# Tuning a minibinder for a STAS/SEC14 domain-containing protein

The target is a STAS/SEC14 domain-containing protein from Spirochaetota.

Target sequence: MGVQWIEIKGKKILYVDYRGVTKTEDSLKILREAIEIERASAGGLLLLQNYEGTHANEEFVAEIKRLGAEVSDKLAKNAVVGLSGIKKIFLSAYVRFSGEKVLRSFNTEAEAHDWLVL

Starting binder: MKVDLDKARRLFERIVDTGAGDDADKVDAAVATLETKEEARNFLIYIGLYAVRQAGGNINLDDYVFARQFFTREQLAEIARENQ

This is the structural model for those sequences.
């Protein structure tokens, strides 16, 4: 739970873990901490986000859209795990529609790690 | 404007009926069969409409909130009305 740096095969990855968070205020705190680190980055950032077991709520989703847009140019790769139901399908369709190459969903963190270090 | 959603609906139903929606690689492969950006946009619209229908008569409000990231409530309502 929370924001930390991890290292996989010599590459630094910003790991943002939302698992176990039950209050919207706590998820927003994690989001804002991650955004500050992204904002301060020189670019080329490798991001891994875990949403397993999380619930979308309108406040969090609006804030991630707003703040994520501010730092989107800082990311070289943005890997997401833990999406279920139609959210996974939606993300895939969005990537296809937008031509986005930075954002990708994975079944597991191990698969995300493999992609992030390519 | 009326949107042709037949291909989008068939693709979505195929992903759900085969259980492919639980596998990110299978989802990506299925979505890749959409041949144009317009077809991909129509698929996004269909998913948004599906999410609105689920919220209106179903338990999973998470999908509705997620769809709102890509479409306003007004856009979804207008598209739904035009495709009755």
């Amino acid at each position: 739970m929370g924001v930390q740096w991890i290292e996989i095969k010599g590459k630094k990855i910003l790991y943002v873990d939302y698992r176990g968070v039950t209050k919207t205020e706590d998820s927003l705190k994690i989001l804002r901490e991650a955004i500050e680190i992204e904002r301060a980055s020189a670019g080329g950032l490798l991001l891994l986000q875990n949403y397993e077991g999380t619930h979308a709520n309108e406040e969090f989703v609006a804030e991630i859209k707003r703040l994520g847009a501010e730092v989107s140019d800082k990311l070289a790769k943005n890997a997401v795990v833990g999406l279920s139901g139609i959210k996974k399908i939606f993300l895939s369709a969005y990537v296809r529609f937008s031509g986005e190459k930075v954002l990708r969903s994975f079944n597991t963190e191990a698969e995300a790690h493999d992609w992030l270090v390519l | 404007m009326k949107v042709d959603l037949d291909k989008a609906r068939r693709l979505f139903e195929r992903i759900v009926d085969t259980g492919a929606g639980d596998d990110a690689d299978k989802v990506d492969a299925a979505v890749a069969t959409l041949e144009t950006k317009e077809e991909a946009r129509n698929f996004l619209i269909y998913i948004g409409l599906y999410a609105v229908r689920q919220a209106g008569g179903n338990i999973n409000l998470d999908d509705y909130v997620f769809a709102r990231q890509f479409f306003t409530r007004e856009q979804l309502a207008e598209i739904a009305r035009e495709n009755q």

All structures and outcomes here are computational predictions, not measurements.

## Around the target's Ile86 to Phe97 helix

Binder Ile15 touches target Ile89, Tyr50 touches Ile86, and Leu44 lies against Phe90, Ala93, Tyr94 and Phe97. How does a design with Ile15 to Leu, Leu44 to Ala and Tyr50 to Met rank against the reference, our best design so far?

Result: The reference is predicted to bind more strongly. The variant cannot be placed reliably. Shrinking Leu44 may leave a hydrophobic gap, though the mutations are not tested separately.

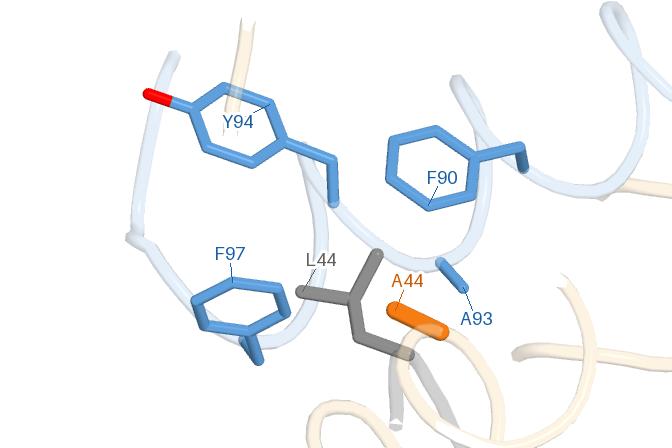
Leu44 to Ala beside Phe90, Ala93, Tyr94 and Phe97, with the old side chain gray, the new one orange and target residues blue. Dashes in these pictures mark polar contacts in a single prediction; the text follows the consensus of the predictions, so the two can differ.

Binder Ala24 touches target Lys88 and Phe106 and makes a backbone hydrogen bond with Asn107. Tyr50 meets Ile86, and Phe66 meets Lys87 and Phe90. With Ala24 to Glu, Tyr50 to Trp and Phe66 to Thr, is binding more or less avid?

Result: Far less avid, by prediction, with no dependable bound structure. Crowding and lost aromatic packing are both possible causes.

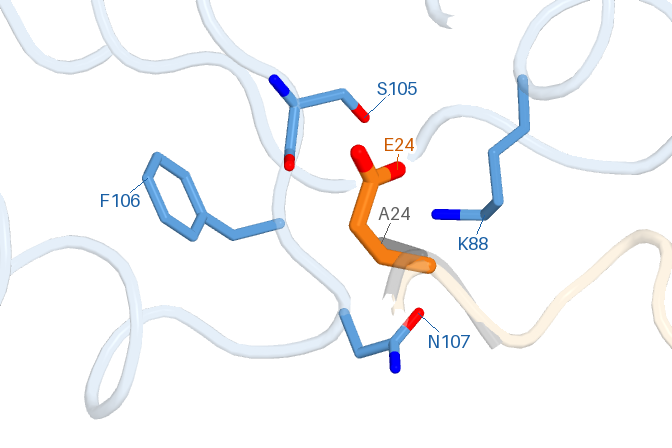
Ala24 to Glu near target Lys88, Phe106 and Asn107.

Binder Ile47 rests on target Ile86, Ile89 and Phe90. Is Ile47 to Leu an improvement?

Result: Yes, a large predicted improvement, and this becomes the reference. Leu47 keeps Ile89 and Phe90. Binder Lys37 now reaches Phe97, and salt bridges join binder Asp62 to Lys87 and binder Arg73 to Glu58, although backbone hydrogen bonds to Arg96 and Lys65 disappear. Leucine branches farther from the backbone and suits helices, which may help the whole binder settle.

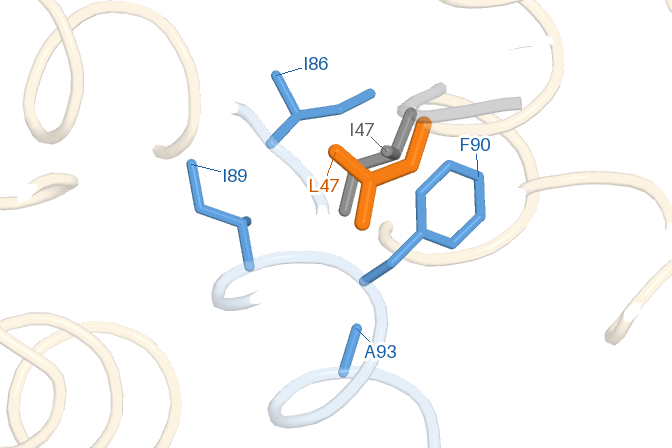
Ile47 to Leu among target Ile86, Ile89, Phe90 and Ala93.

Binder Asp23 hydrogen-bonds to target Asn107, Arg41 leans on Phe97, and Tyr50 touches Ile86. What do Asp23 to Glu, Arg41 to Asn and Tyr50 to Leu do to binding?

Result: They greatly weaken predicted binding and leave the placement uncertain. Every Tyr50 replacement has fared poorly, but always alongside other mutations.

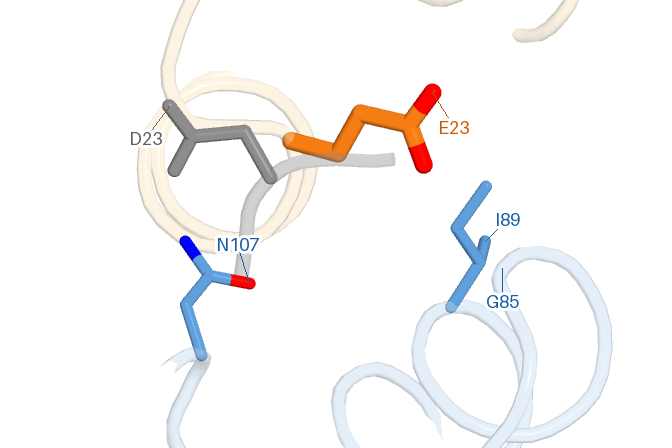
Asp23 to Glu near target Gly85, Ile89 and Asn107.

Binder Val27 sits against target Ile89. Which binds more strongly, Val27 to Thr or the reference?

Result: The reference, by a wide computed margin. Thr27 still touches Ile89, and binder Ala51 gains Phe90. Threonine has nearly valine's shape, so the likely cost is putting a hydroxyl against a nonpolar surface.

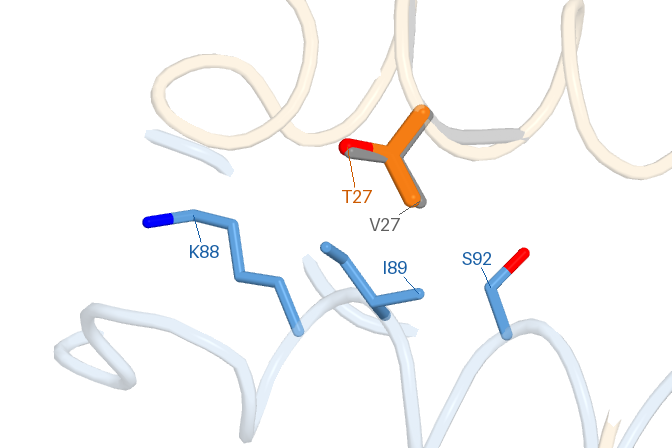
Val27 to Thr beside target Lys88, Ile89 and Ser92.

## Near Arg96 and Phe97

Binder Ala40 touches target Arg96 and Phe97, while Ala67 touches Phe90. Do Ala40 to Trp and Ala67 to Thr make binding more or less avid?

Result: Much less avid in the prediction, which finds no trustworthy complex. Either site may lack room for a larger side chain.

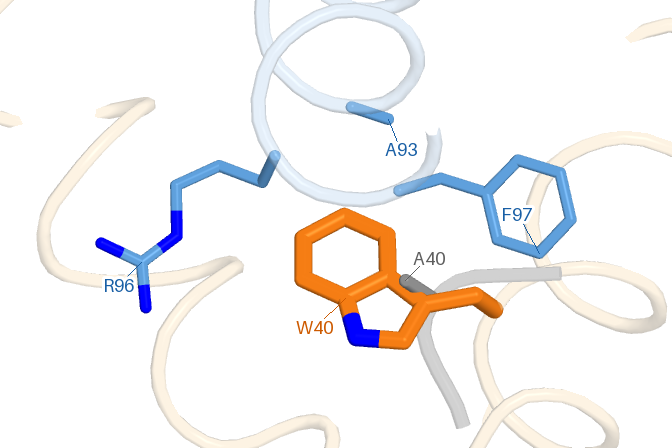
Ala40 to Trp by target Ala93, Arg96 and Phe97.

With binder Ala40 still against target Arg96 and Phe97, is Ala40 to Val alone an improvement?

Result: No, a predicted regression. Val40 keeps both partners, and binder Val31 and Ala32 gain backbone hydrogen bonds with Arg96. The contacts do not explain the decline.

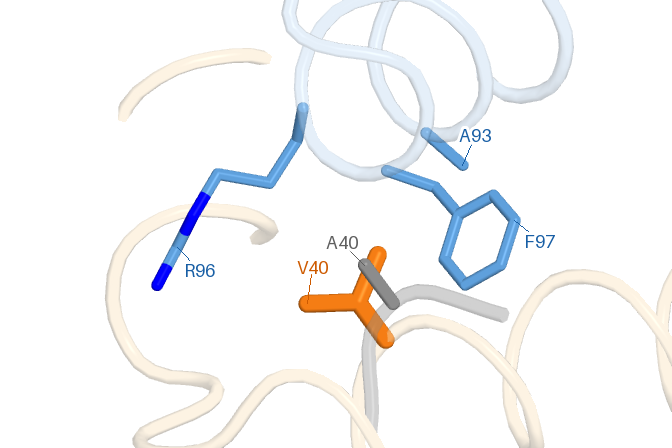
Ala40 to Val by target Ala93, Arg96 and Phe97.

Binder Val31 contacts target Ser92 and Arg96, and Lys37 contacts Phe97. What happens with Val31 to Tyr and Lys37 to Ile?

Result: Predicted binding weakens sharply, and no reliable arrangement emerges. Tyrosine may be too bulky here, though Ile37 could also be responsible.

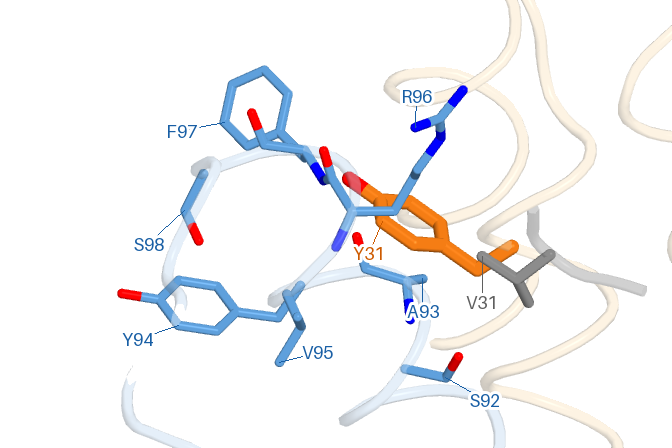
Val31 to Tyr, laid onto the earlier design's pose, beside target Ser92 through Ser98.

Besides binder Val31's contacts with target Ser92 and Arg96, binder Arg68 makes a salt bridge with Glu58 and a backbone hydrogen bond with Lys65. How does Val31 to Leu with Arg68 to Tyr rank?

Result: The reference is predicted to be far stronger. Leu31 meets Ser92 and Ala93 and makes a backbone hydrogen bond with Arg96, while Tyr68 only grazes Glu58. Despite some gains elsewhere, binder Ala24, Ala40 and Leu44 lose Lys88, Arg96 and Phe90, respectively. Disturbed packing and the missing charge pair may both matter.

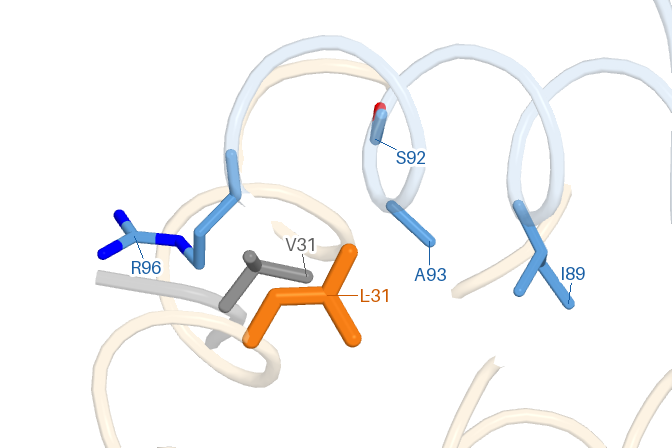
Val31 to Leu near target Ile89, Ser92, Ala93 and Arg96.

## The binder's loops and fourth helix

Binder Gly21 skims target Gly85, Lys88 and Ile89, Gln69 touches Val61, and Arg81 has no lasting partner. Is binding more or less avid with Gly21 to Asp, Gln69 to Leu and Arg81 to Glu?

Result: More avid, by prediction, so all three carry forward. Asp21 contacts Gly85 and Ile89 and makes a backbone hydrogen bond with Lys88. Leu69 offers Val61 a nonpolar partner, while Glu81 stays unengaged. Binder Ala51 gains Phe90 and Phe66 gains Leu83, but Arg68 loses its salt bridge. Better packing may explain the gain, though no single mutation can claim it.

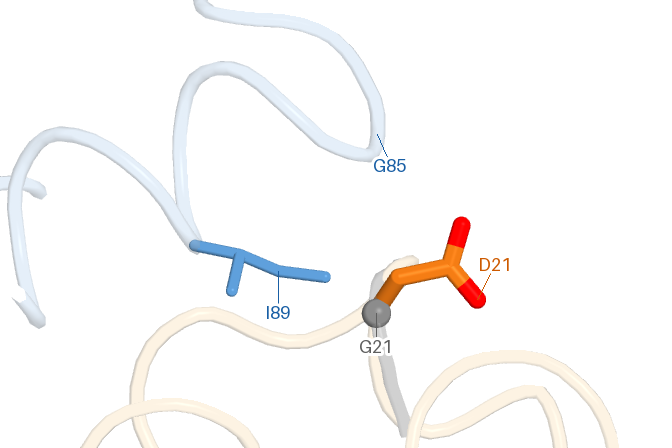
Gly21 to Asp beside target Gly85 and Ile89.

Binder Glu35 brushes target Arg96, and Phe70 lies against Phe90 and Tyr94. Are Glu35 to Gln and Phe70 to Leu an improvement?

Result: No, a large predicted regression. Gln35 has no steady partner, while Leu70 keeps both aromatic neighbors. Arg68's salt bridge returns, but Asp21's hydrogen bond goes. Leucine may cover the target's rings less well, and losing a negative charge near Arg96 could contribute.

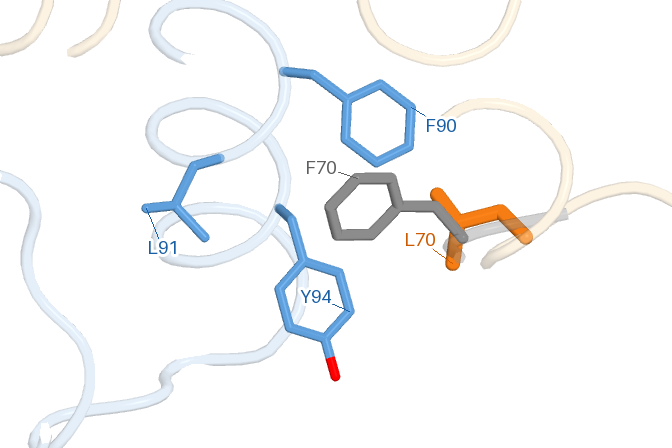
Phe70 to Leu near target Phe90, Leu91 and Tyr94.

Binder Val3 has no regular contact with the target. What does Val3 to Ile do?

Result: Nothing notable; predicted binding holds steady and the reference stays. Ile3 is also out of contact, which probably explains why.

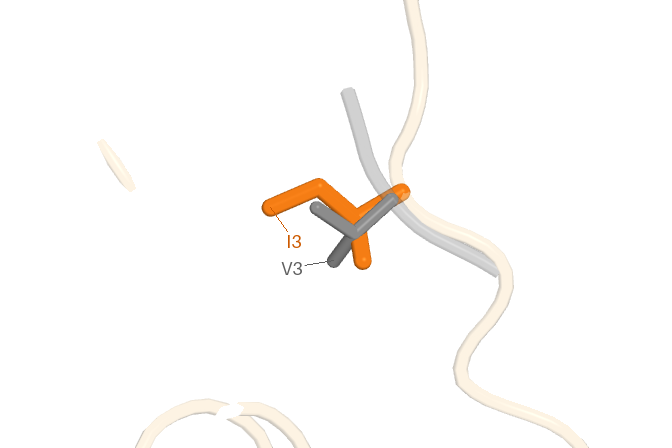
Val3 to Ile, with no target residue close enough to draw.

Binder Asp21 engages target Gly85, Lys88 and Ile89, Asp23 hydrogen-bonds to Asn107, and Ala24 meets Lys88, Phe106 and Asn107. How does a design with Asp21 to Tyr, Asp23 to Gln and Ala24 to His rank?

Result: The reference is predicted to bind more strongly. Tyr21 keeps only Ile89, and Gln23 loses the hydrogen bond. His24 lies along Ser105, Phe106 and Asn107, retaining its backbone bond. Both His24 and binder Val27 lack the earlier Lys88 contact, suggesting that the larger side chains unsettle this corner.

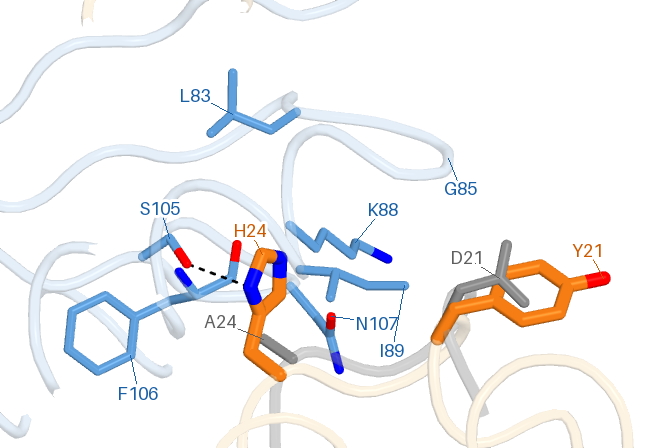
Ala24 to His and Asp21 to Tyr around target Gly85, Lys88, Ile89, Phe106 and Asn107.

## Along Phe90 and Ala93

Binder Ala67 faces target Phe90. Is the Ala67 to Val design more or less avid?

Result: Far less avid, as computed. Val67 still touches Phe90. Binder Phe71 gains that ring and Arg68 regains Glu58, but Ala51 loses Phe90 and Asp21 loses its hydrogen bond. A branched side chain may crowd this spot, which would also fit the earlier threonine design.

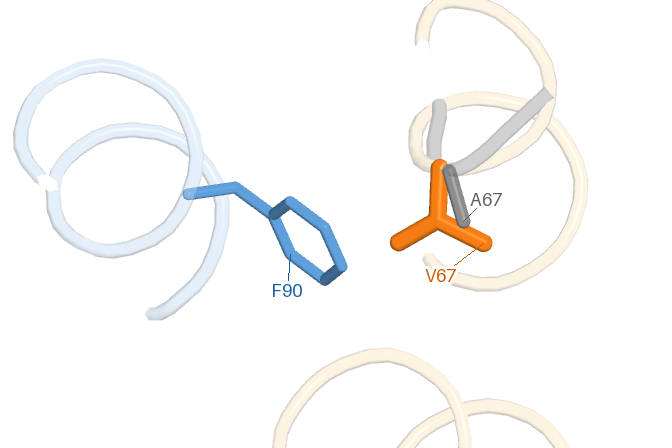
Ala67 to Val against target Phe90.

Binder Ala8 and Leu61 make no steady target contact, while Ala40 touches target Arg96 and Phe97. Do Ala8 to Tyr, Ala40 to Val and Leu61 to Asp improve binding?

Result: No; predicted binding is neither better nor worse, and the reference stays. Val40 adds Ala93, while Tyr8 and Asp61 remain unengaged. Binder Asp21 loses its hydrogen bond and Val65 loses Glu58. Valine alone hurt an earlier reference, so its cost may depend on context or be offset here.

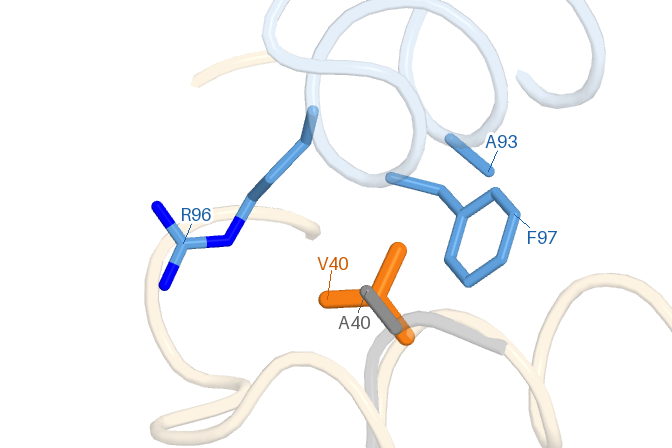
Ala40 to Val alongside target Ala93, Arg96 and Phe97.

Binder Phe43 contacts target Ile89 and Ala93, and binder Leu61 has no steady partner. What do Phe43 to Leu and Leu61 to Ser do?

Result: They strengthen predicted binding, and both are kept. Leu43 touches only Ala93, and Ser61 stays unengaged. Binder Leu47 now reaches Ile86 and Arg68 regains its salt bridge, while Asp21 loses Ile89 and its Lys88 bond, and Ala51 loses Phe90. The smaller Leu43 may let neighbors fit better, but Ser61 could contribute too.

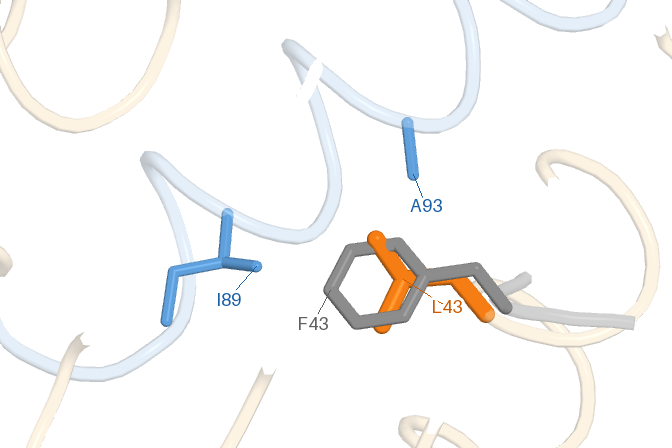
Phe43 to Leu near target Ile89 and Ala93.

## What this target wants

The best design carries Gly21 to Asp, Phe43 to Leu, Ile47 to Leu, Leu61 to Ser, Gln69 to Leu and Arg81 to Glu. It is predicted to bind far better than the start, with a confidently modelled interface.

Final binder: MKVDLDKARRLFERIVDTGADDDADKVDAAVATLETKEEARNLLIYLGLYAVRQAGGNINSDDYVFARLFFTREQLAEIAEENQ

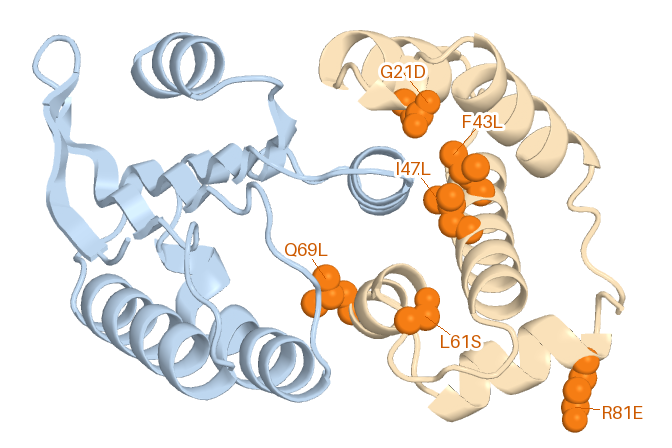
The final complex, with the target pale blue, the binder pale orange and side chains that differ from the start as orange spheres.

The predictions favor closely fitted nonpolar side chains over target Ile86, Ile89, Phe90, Ala93, Tyr94 and Phe97. Single mutations give the clearest evidence: leucine at binder position 47, valine over threonine at 27, and alanine at 67 and, less firmly, 40. Combined mutations suggest keeping Val31, Leu44, Tyr50, Phe66 and Phe70, and adopting Leu43 and Leu69.

Around that core, the favored design pairs binder Asp23 with Asn107, Asp25 with Arg104, Asp28 with Ser92, Asp62 and Asp63 with Lys87, and Arg68 with Glu58, though none of these pairings is tested alone.

The predictions argue against a polar group at binder position 27, extra bulk at 67 and probably at 24, 31 and 40, and giving up aromatic side chains facing Phe90. They also caution against judging a design by added contacts, since several weaker variants gain new ones.